Researcher: The target is a putative pyridoxine/pyridoxamine 5'-phosphate oxidase from Actinomycetes. Its site sets a mixed problem: basic side chains, an oily pocket and a few acids lie close together, so a binder must place charge and grease precisely. The binder is an 89-residue minibinder.

Target sequence: MADERTRQALTDLIASRWLGVLATLKRDGRPQLSTVVYSFDRDAGLIRVSVTDGRAKTANLRRDPRASFHVSSEDGWAYAVAEARAELTAVAERPDDPTVGELVGLYRAVQGEHPDWDDFRRAMVAERRLVLRLHVERVYGMPPRG
Starting binder: DEDDDEDDDDDAADAAYFHVSSFARFIARKHGVELSLKPNADDFKIARRLLIEDLREYGLTGRTLYIFRHVFRRQGLDSSELEAELRRQ

The predicted pose of the binder on its target:
Amino acid sequence: MADERTRQALTDLIASRWLGVLATLKRDGRPQLSTVVYSFDRDAGLIRVSVTDGRAKTANLRRDPRASFHVSSEDGWAYAVAEARAELTAVAERPDDPTVGELVGLYRAVQGEHPDWDDFRRAMVAERRLVLRLHVERVYGMPPRG
Amino acid sequence: DEDDDEDDDDDAADAAYFHVSSFARFIARKHGVELSLKPNADDFKIARRLLIEDLREYGLTGRTLYIFRHVFRRQGLDSSELEAELRRQ
């Protein structure tokens, strides 16, 4: 019960934010950390991040899919870490492909409706965007008081 | 590209551009201005001016305003009207 209440509080924190820190593993095992914007599908246990093909985090995760994802409360004293396994979608190649559809969903989850989805979809292809899916396996941290 | 795989990664710029670039082009189009598909700093200067002229017309969420503020500040552009709107919301 205490473990489940704590897990739910940490999951609630992840669901309540939209900026987080992604940690990936370099070839020598040293973490590479970056701030990213994300969405969280609580029912699927899935964190989504938009990334561009050819970046360090993408290459690291293709080699070693283990990732940690850190989310903090606004004041920084509460935090949650999701230990996750990464999965990368195909790179966007056509405005109507499944990758671009998932990027639309990510934008919508974070920012709401875009006034010109057709332009958005073309930009995803031009930017060579894809979705990083982080399948959450465990959470730990310090939940907010309450 | 393989030589850059581990360390040389500008993730903050990458994330910010995903979340506001297409909106910047939309704002510009409403004013008869076409920005590049991957807007550069000059494009964002134009988009900022056009956005500020009628800030509330676009119905931006606080998160979108926050990301625009970040992009403008990174480019040395004044963000004070966005900051005021964020406080209002």

Modeller: Structures and binding effects here are all computed, and however plausible they look, none has been measured. The start is the first running best. Its acidic N-terminal loop lies near target Lys26 and Arg27, helix 1 crosses the middle of the site, and helix 3 reaches target Trp18.

Researcher: Step 1 combines D9S in the loop with D14A and S22D on helix 1. What follows?

Modeller: Together they are predicted to weaken binding strongly, so the start remains the running best. There, binder Asp14 forms a salt bridge with target Arg129, and Ser22 hydrogen-bonds to His114 and Asp119; Asp9 has no steady contact. The edited complex yields no reliable pose. Misplaced charge is a likely reason: Ala14 cannot pair with Arg129, and Asp22 brings a negative charge towards Asp119.

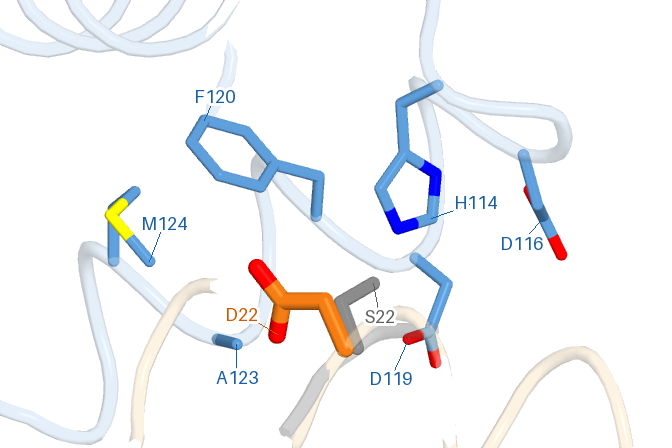
Close-up of S22D, laid onto the earlier design's pose, with the old side chain gray, the new one orange and target residues including His114, Asp119 and Phe120 blue. The close-ups each come from a single predicted structure, whose polar contacts are dashed; the text follows the consensus of the predictions, so the two can differ.

Researcher: Step 2 has E6D in the loop, D14E on helix 1 and I67D on helix 3.

Modeller: This set is computed to be highly unfavorable and is dropped. In the running best, binder Glu6 makes salt bridges with target Arg27 and Arg63, Asp14 pairs with Arg129, and Ile67 packs against Trp18. No trustworthy pose shows what replaces them. E6D and D14E preserve charge, whereas I67D puts a charge beside an aromatic ring, perhaps the costliest change, though nothing isolates it.

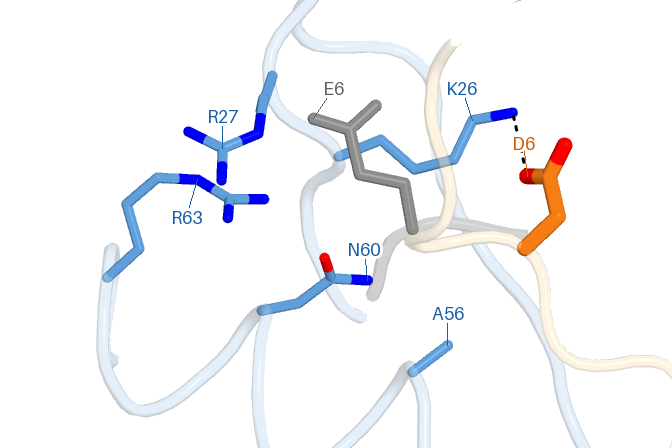
Close-up of E6D with target residues Lys26, Arg27, Ala56, Asn60 and Arg63.

Researcher: Step 3 is D5R in the loop, plus A12K and F26E on helix 1.

Modeller: Predicted affinity decreases sharply, and the running best stands. Before the edits, binder Asp5 lightly touches target Arg27, Ala56 and Asn60, Ala12 grazes Thr35, and Phe26 packs against Pro115. The new pose is too uncertain to read. Repulsion may contribute, since Arg5 would carry positive charge towards Arg27.

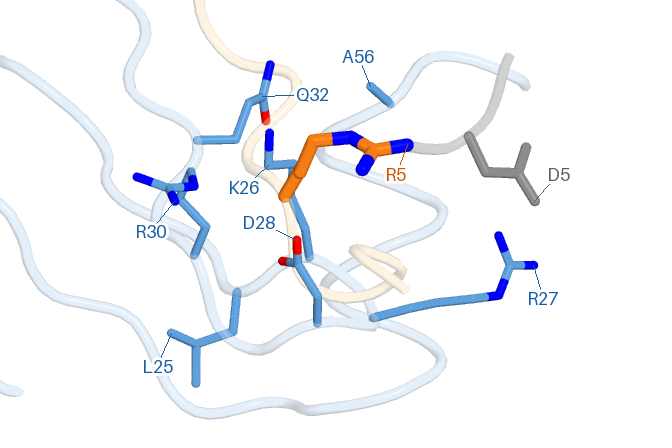
Close-up of D5R, laid onto the earlier design's pose, with target residues including Lys26, Arg27 and Ala56.

Researcher: Step 4 pairs D10E, at the end of the loop, with R63Y on helix 3.

Modeller: The pair is strongly disfavored by the calculation and goes no further. Binder Asp10 uses its backbone to hydrogen-bond to target Arg55. Binder Arg63 lies along Trp18 and Val110, and its side chain hydrogen-bonds to the backbone of Val110. With no dependable pose, the contacts cannot say which edit matters; Tyr63 does give up arginine's charge.

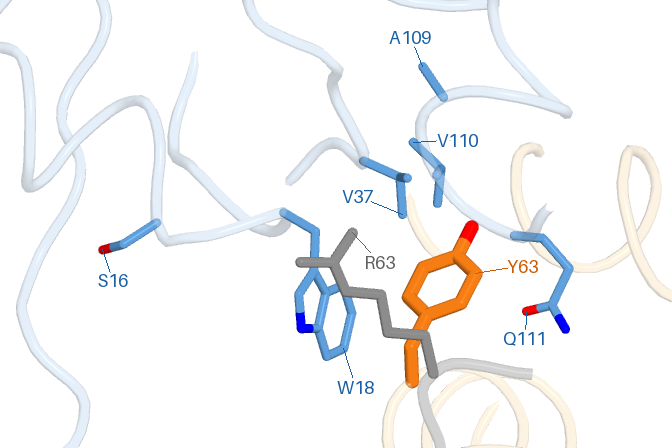
Close-up of R63Y with target residues including Trp18, Val110 and Gln111.

Researcher: Step 5 keeps the start's Asp10 and tries D7L in the loop with R63M.

Modeller: Binding is predicted to weaken, plainly but less drastically, and neither edit is kept. Binder Asp7 loses its salt bridge with target Lys26, and Leu7 packs against Ala56 instead. Met63 still covers Trp18 and Val110 but lacks arginine's hydrogen bond. The likely reason is that oily contact does not repay the lost polar interactions.

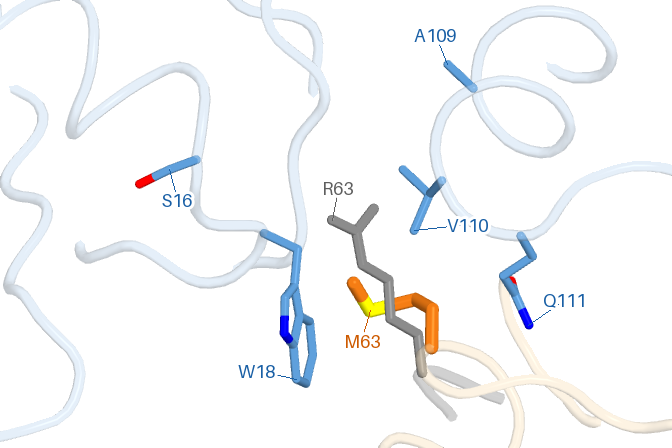
Close-up of R63M with target residues including Trp18, Val110 and Gln111.

Researcher: Step 6 brings D4N in the loop, and A15S and Y17R on helix 1.

Modeller: These three are expected to enhance affinity, and all are carried forward in a new running best. Where binder Ala15 only grazed target Val37, Ser15 packs against Val36 and its side chain hydrogen-bonds to the backbone of Val37. Asn4 touches nothing steadily, and Arg17 sits near the like-charged Arg55. The new serine hydrogen bond may help, but the edits are not separated.

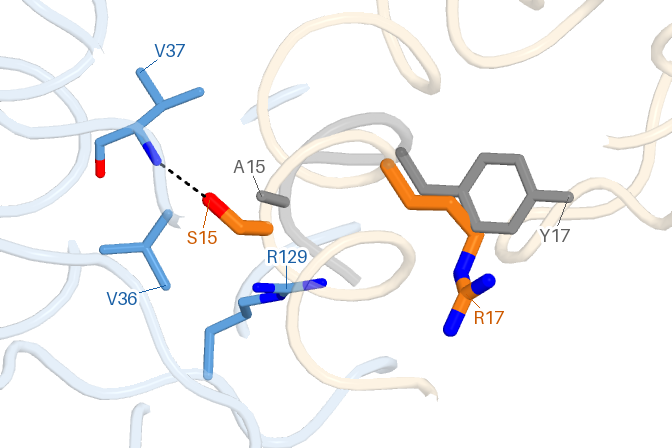
Close-up of A15S and Y17R with target residues Val36, Val37 and Arg129.

Researcher: On that design, step 7 makes D7Q and D8L in the loop and F26L on helix 1.

Modeller: The calculation finds this much worse, so the running best is unchanged. Binder Asp7 and Asp8 now only brush target Gln32 and Ala56. Gln7 has no steady contact, Leu8 packs against Gln32, and Leu26 keeps Pro115 but loses Asp116. Removing two negative charges near a basic surface may hurt, though such small contact changes do not explain so large a drop.

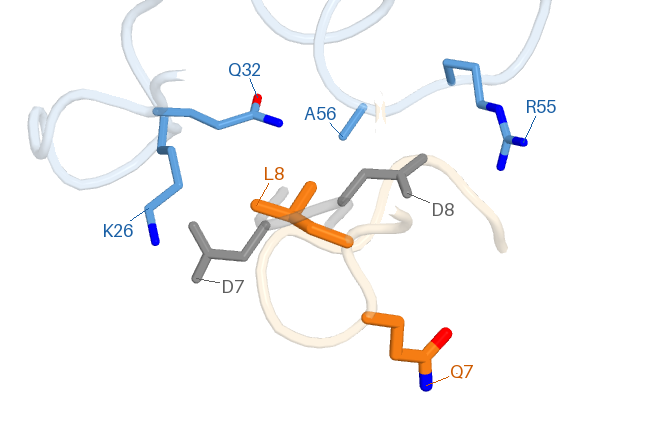
Close-up of D7Q and D8L with target residues Lys26, Gln32, Arg55 and Ala56.

Researcher: Step 8 stays on helix 1, with H19V, F23T and F26Y.

Modeller: Predicted affinity is essentially unchanged, and the running best stays. Binder His19 hydrogen-bonds to target Gln111, while Val19 only packs there and on Val37. Thr23 loses both the packing on Pro115 and the backbone hydrogen bond to His114. Tyr26 still packs against Pro115. The contacts lost would suggest a penalty, so they do not explain this result.

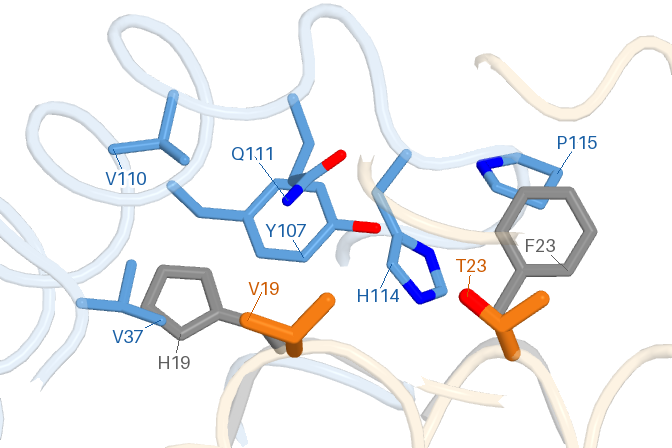
Close-up of H19V and F23T with target residues including Val37, Gln111, His114 and Pro115.

Researcher: Step 9 is A12L on helix 1 with L37Q in a later loop.

Modeller: The calculation is close to neutral, and neither edit is adopted. Binder Leu12 packs against target Thr35, which Ala12 barely reached. Gln37 keeps Ala126 but loses Ala123. A little extra packing at one position may offset the loss at the other.

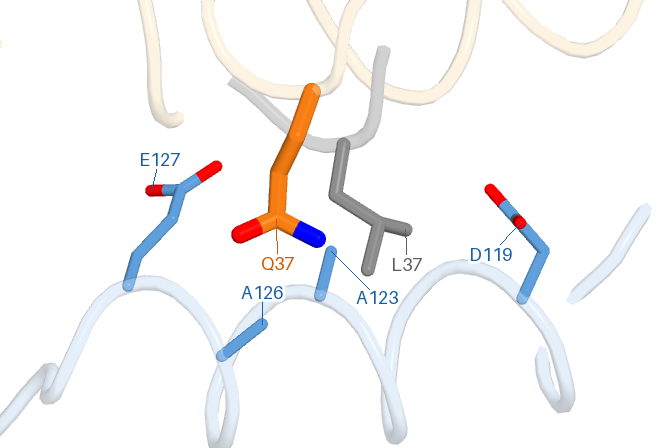
Close-up of L37Q with target residues Asp119, Ala123, Ala126 and Glu127.

Researcher: Step 10 has D11A and D14E on helix 1 and Y66F on helix 3.

Modeller: No real change in affinity is predicted, so the running best remains. Binder Ala11 loses the hydrogen bond to target Gln32 and most contact with Ser34 and Lys57. Glu14 keeps the salt bridge with Arg129 and adds one with Lys57. Phe66 packs on Trp18 and Leu19 just as Tyr66 did. The added salt bridge may compensate for Asp11.

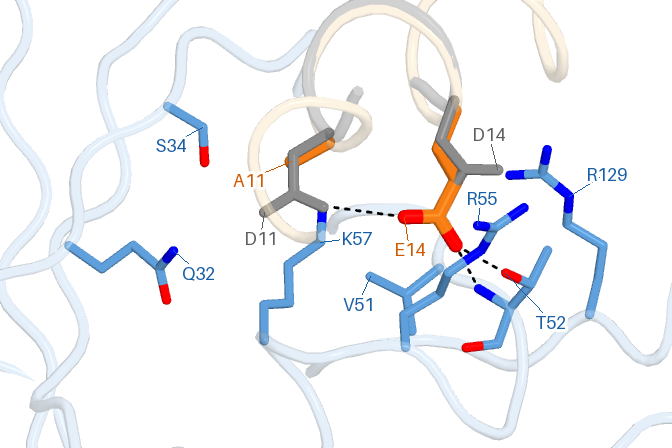
Close-up of D11A and D14E with target residues including Gln32, Lys57 and Arg129.

Researcher: Step 11 changes two helix 1 aromatics, F18D and F23H.

Modeller: The pair is predicted to weaken binding severely and is rejected. Binder Phe18 fills a pocket lined by target Ser50, Leu103, Leu106, Tyr107, Phe120, Met124 and Arg129. Asp18 keeps only Arg129, through a salt bridge, and lies near the like-charged Glu127. His23 gains a hydrogen bond to Tyr107 and still packs on Pro115. A small, charged side chain probably cannot replace Phe18's oily packing.

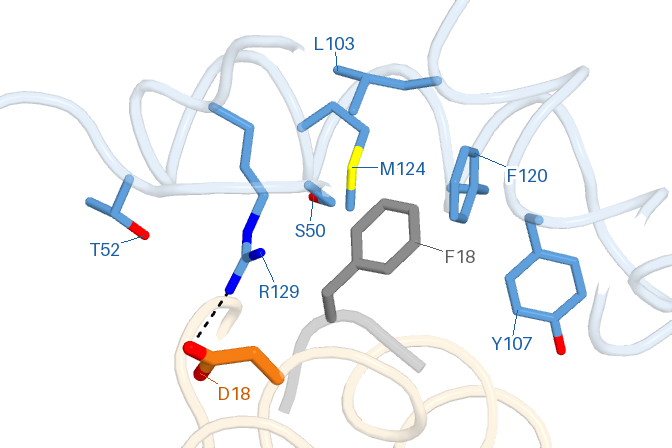
Close-up of F18D with target residues including Leu103, Phe120, Met124 and Arg129.

Researcher: Step 12 keeps an aromatic at that position: F18W, alongside E6Q and F26M.

Modeller: It too is computed to be very unfavorable, and the running best holds. Binder Trp18 keeps target Ser50, Phe120, Met124 and Arg129 but loses Leu103, Leu106 and Tyr107. Gln6 no longer packs on Lys26, and Met26 retains only Pro115. Tryptophan's extra bulk may fit this pocket poorly, although the other edits could share the blame.

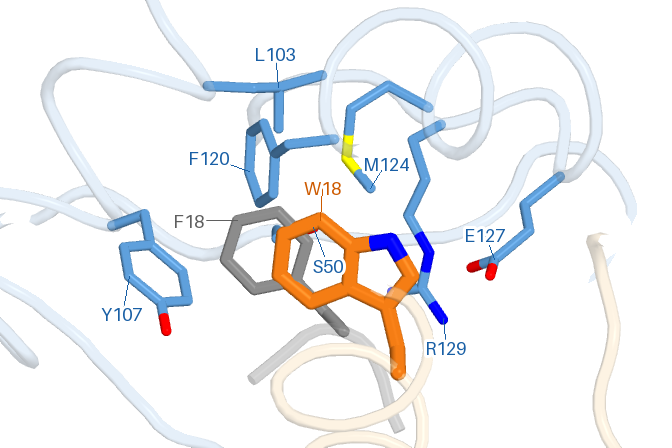
Close-up of F18W with target residues including Leu103, Tyr107, Phe120 and Met124.

Researcher: Step 13 moves to two other loop positions, N40D and T61S.

Modeller: Both edits are carried forward, because predicted affinity increases and the design becomes the running best. Yet neither edited residue gains a contact: binder Asp40 touches nothing steadily, and Ser61 grazes target Gln111 as Thr61 did. Nearby, binder Lys38 gains a side-chain hydrogen bond to the backbone of Ala126 and packs on Glu127. The edited positions' own contacts do not explain the gain.

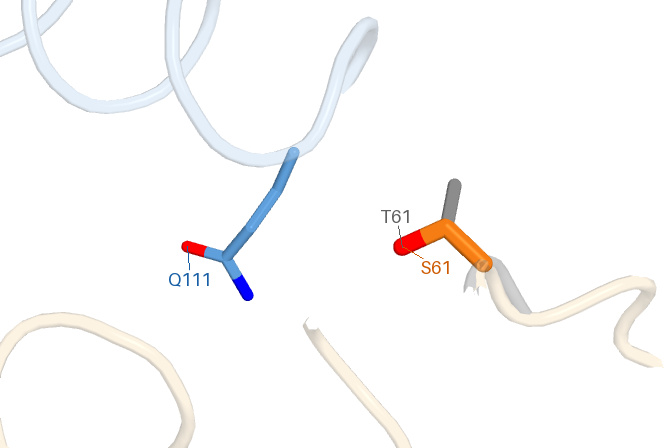
Close-up of T61S with target residue Gln111.

Researcher: Step 14 puts D5S in the first loop, with F18Y and F26N on helix 1.

Modeller: This combination is disfavored by the calculation and is not kept. Binder Tyr18 packs only on target Thr52 and Arg129, losing the oily pocket. Asn26 swaps packing on Pro115 for a hydrogen bond to Asp116, and Ser5 still makes only faint contact. Tyrosine's added polar group may suit the pocket poorly.

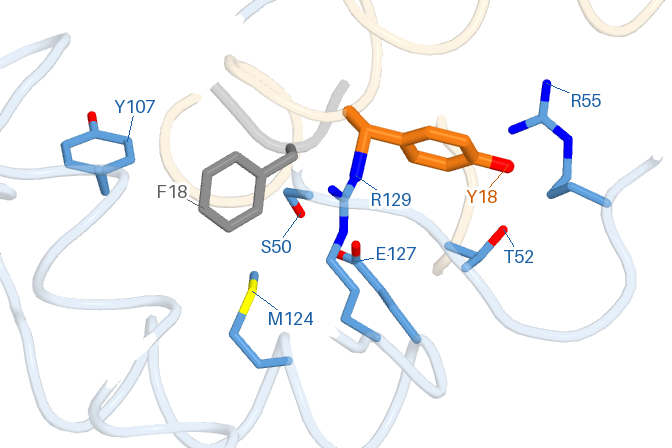
Close-up of F18Y with target residues including Ser50, Thr52, Tyr107 and Arg129.

Researcher: Step 15 combines F26H on helix 1 with I67F on helix 3.

Modeller: Affinity is expected to be reduced, so the running best survives. Binder Phe67 actually gains contact, adding target Val37, Val110 and Gln111 to Trp18, and His26 still packs on Pro115. Elsewhere, Glu6 loses Lys26 and its hydrogen bond to Arg27's backbone, and Ser15 loses Val36. The larger Phe67 may disturb the surrounding fit.

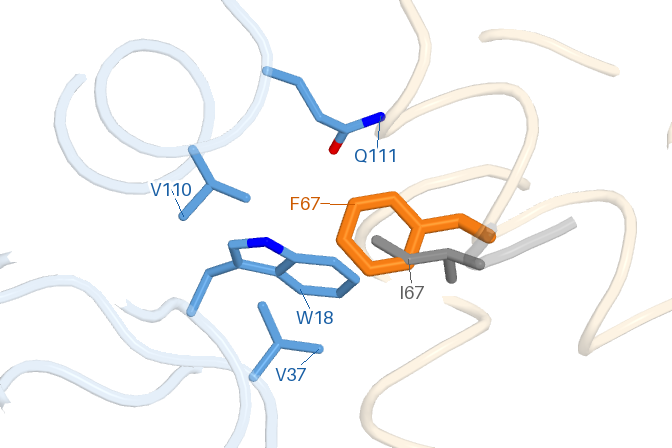
Close-up of I67F with target residues Trp18, Val37, Val110 and Gln111.

Researcher: Step 16 has R25Q on helix 1, L37I in the loop and R63E on helix 3.

Modeller: A large loss of affinity is predicted, and all three are dropped. In the running best, binder Arg25 forms a salt bridge with target Asp119, Leu37 packs on Ala126, and Arg63 holds Trp18 and Val110. The edited pose is not reliable enough to compare. Loss of positive charge is a plausible cause, since neutral Gln25 cannot form that salt bridge.

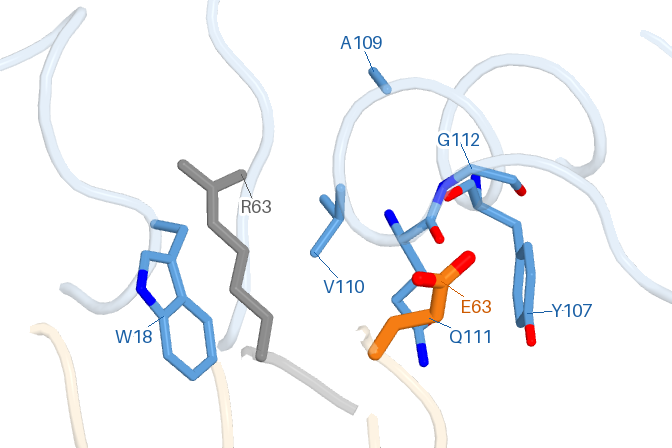
Close-up of R63E, laid onto the earlier design's pose, with target residues including Trp18, Val110 and Gln111.

Researcher: Step 17 returns to helix 1 with D11Q and F23H.

Modeller: The edits are predicted to weaken binding, and the running best is retained. Binder Gln11 keeps its hydrogen bond to target Gln32 but loses Ser34 and a backbone hydrogen bond to Lys57. His23 again gains Tyr107 and keeps Pro115, without the backbone hydrogen bond to His114. Losing Asp11's negative charge beside Lys57 may contribute.

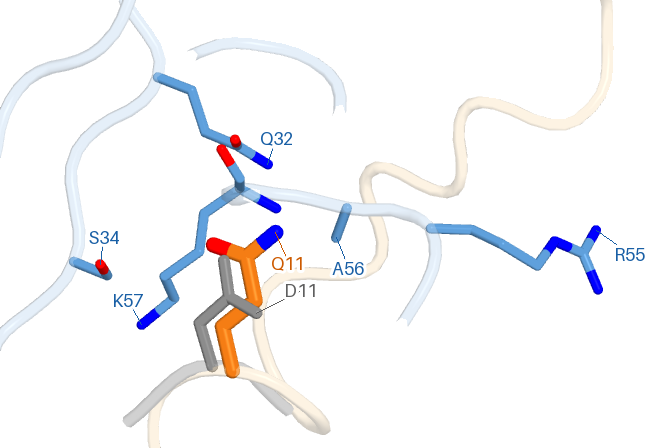
Close-up of D11Q with target residues including Gln32, Ser34 and Lys57.

Researcher: Step 18 trims two aromatics, F23A on helix 1 and Y66L on helix 3.

Modeller: The calculation disfavors this pair heavily, so neither enters the design. Binder Ala23 barely touches target His114 and loses Pro115, while Leu66 keeps Trp18 but loses Leu19. Asp14 also loses its hydrogen bonds to Thr52. Reduced aromatic packing is the likely reason, with the two edits unresolved.

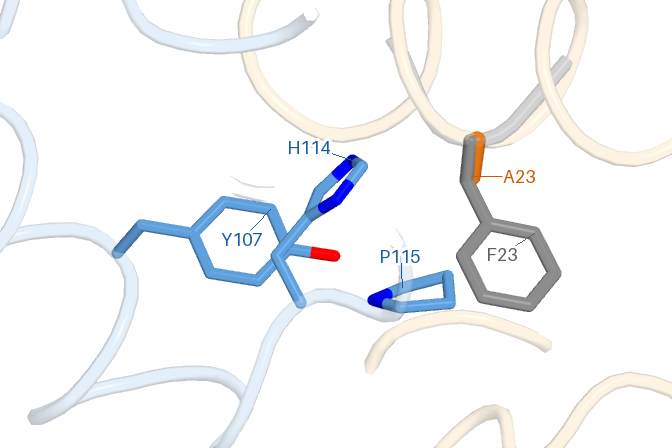
Close-up of F23A with target residues Tyr107, His114 and Pro115.

Researcher: Which design stands at the end?

Modeller: The step 13 design is the overall best. It carries D4N, A15S, Y17R, N40D and T61S, and is predicted to bind better than the start.

Final binder: DEDNDEDDDDDAADSARFHVSSFARFIARKHGVELSLKPDADDFKIARRLLIEDLREYGLSGRTLYIFRHVFRRQGLDSSELEAELRRQ

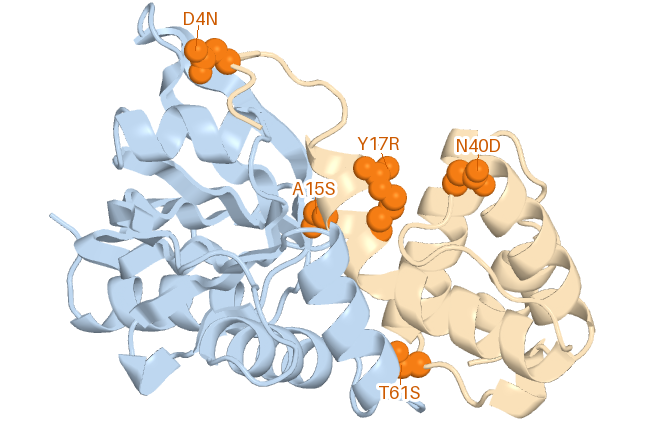
The whole final complex, with the target pale blue, the binder pale orange and the side chains that differ from the start shown as orange spheres.

Researcher: So what does this target want from a binder?

Modeller: The predictions favor Phe at binder position 18, in the oily pocket: Asp, Trp and Tyr all sit in losing sets. At position 63 they favor Arg, which spans target Trp18 and Val110; Tyr, Met and Glu all come with losses.

Position 14 wants an acid facing target Arg129. Glu is tolerated in one set, though it also appears in a losing one. Keeping the first loop acidic near Lys26 and Arg27 looks prudent, as does keeping Arg25 opposite Asp119, but companion edits blur both lessons. Ser15 is a reasonable choice beside Val36 and Val37.

Position 66 seems to want an aromatic against Trp18, since Phe is neutral and Leu falls in a losing pair. At position 26, Tyr is tolerated beside Pro115, while Glu, Leu, Met, Asn and His all appear in losing sets. Positions 19 and 23 are less strict: Val19 and Thr23 together cost nothing clear, though His23 and Ala23 occur only in losing pairs.

What to avoid, then, is charge or poorly fitting bulk in the Phe18 pocket, acid near Asp119, and positive charge near Arg27. Since almost every edit came in company, each of these is a lean to be tested singly.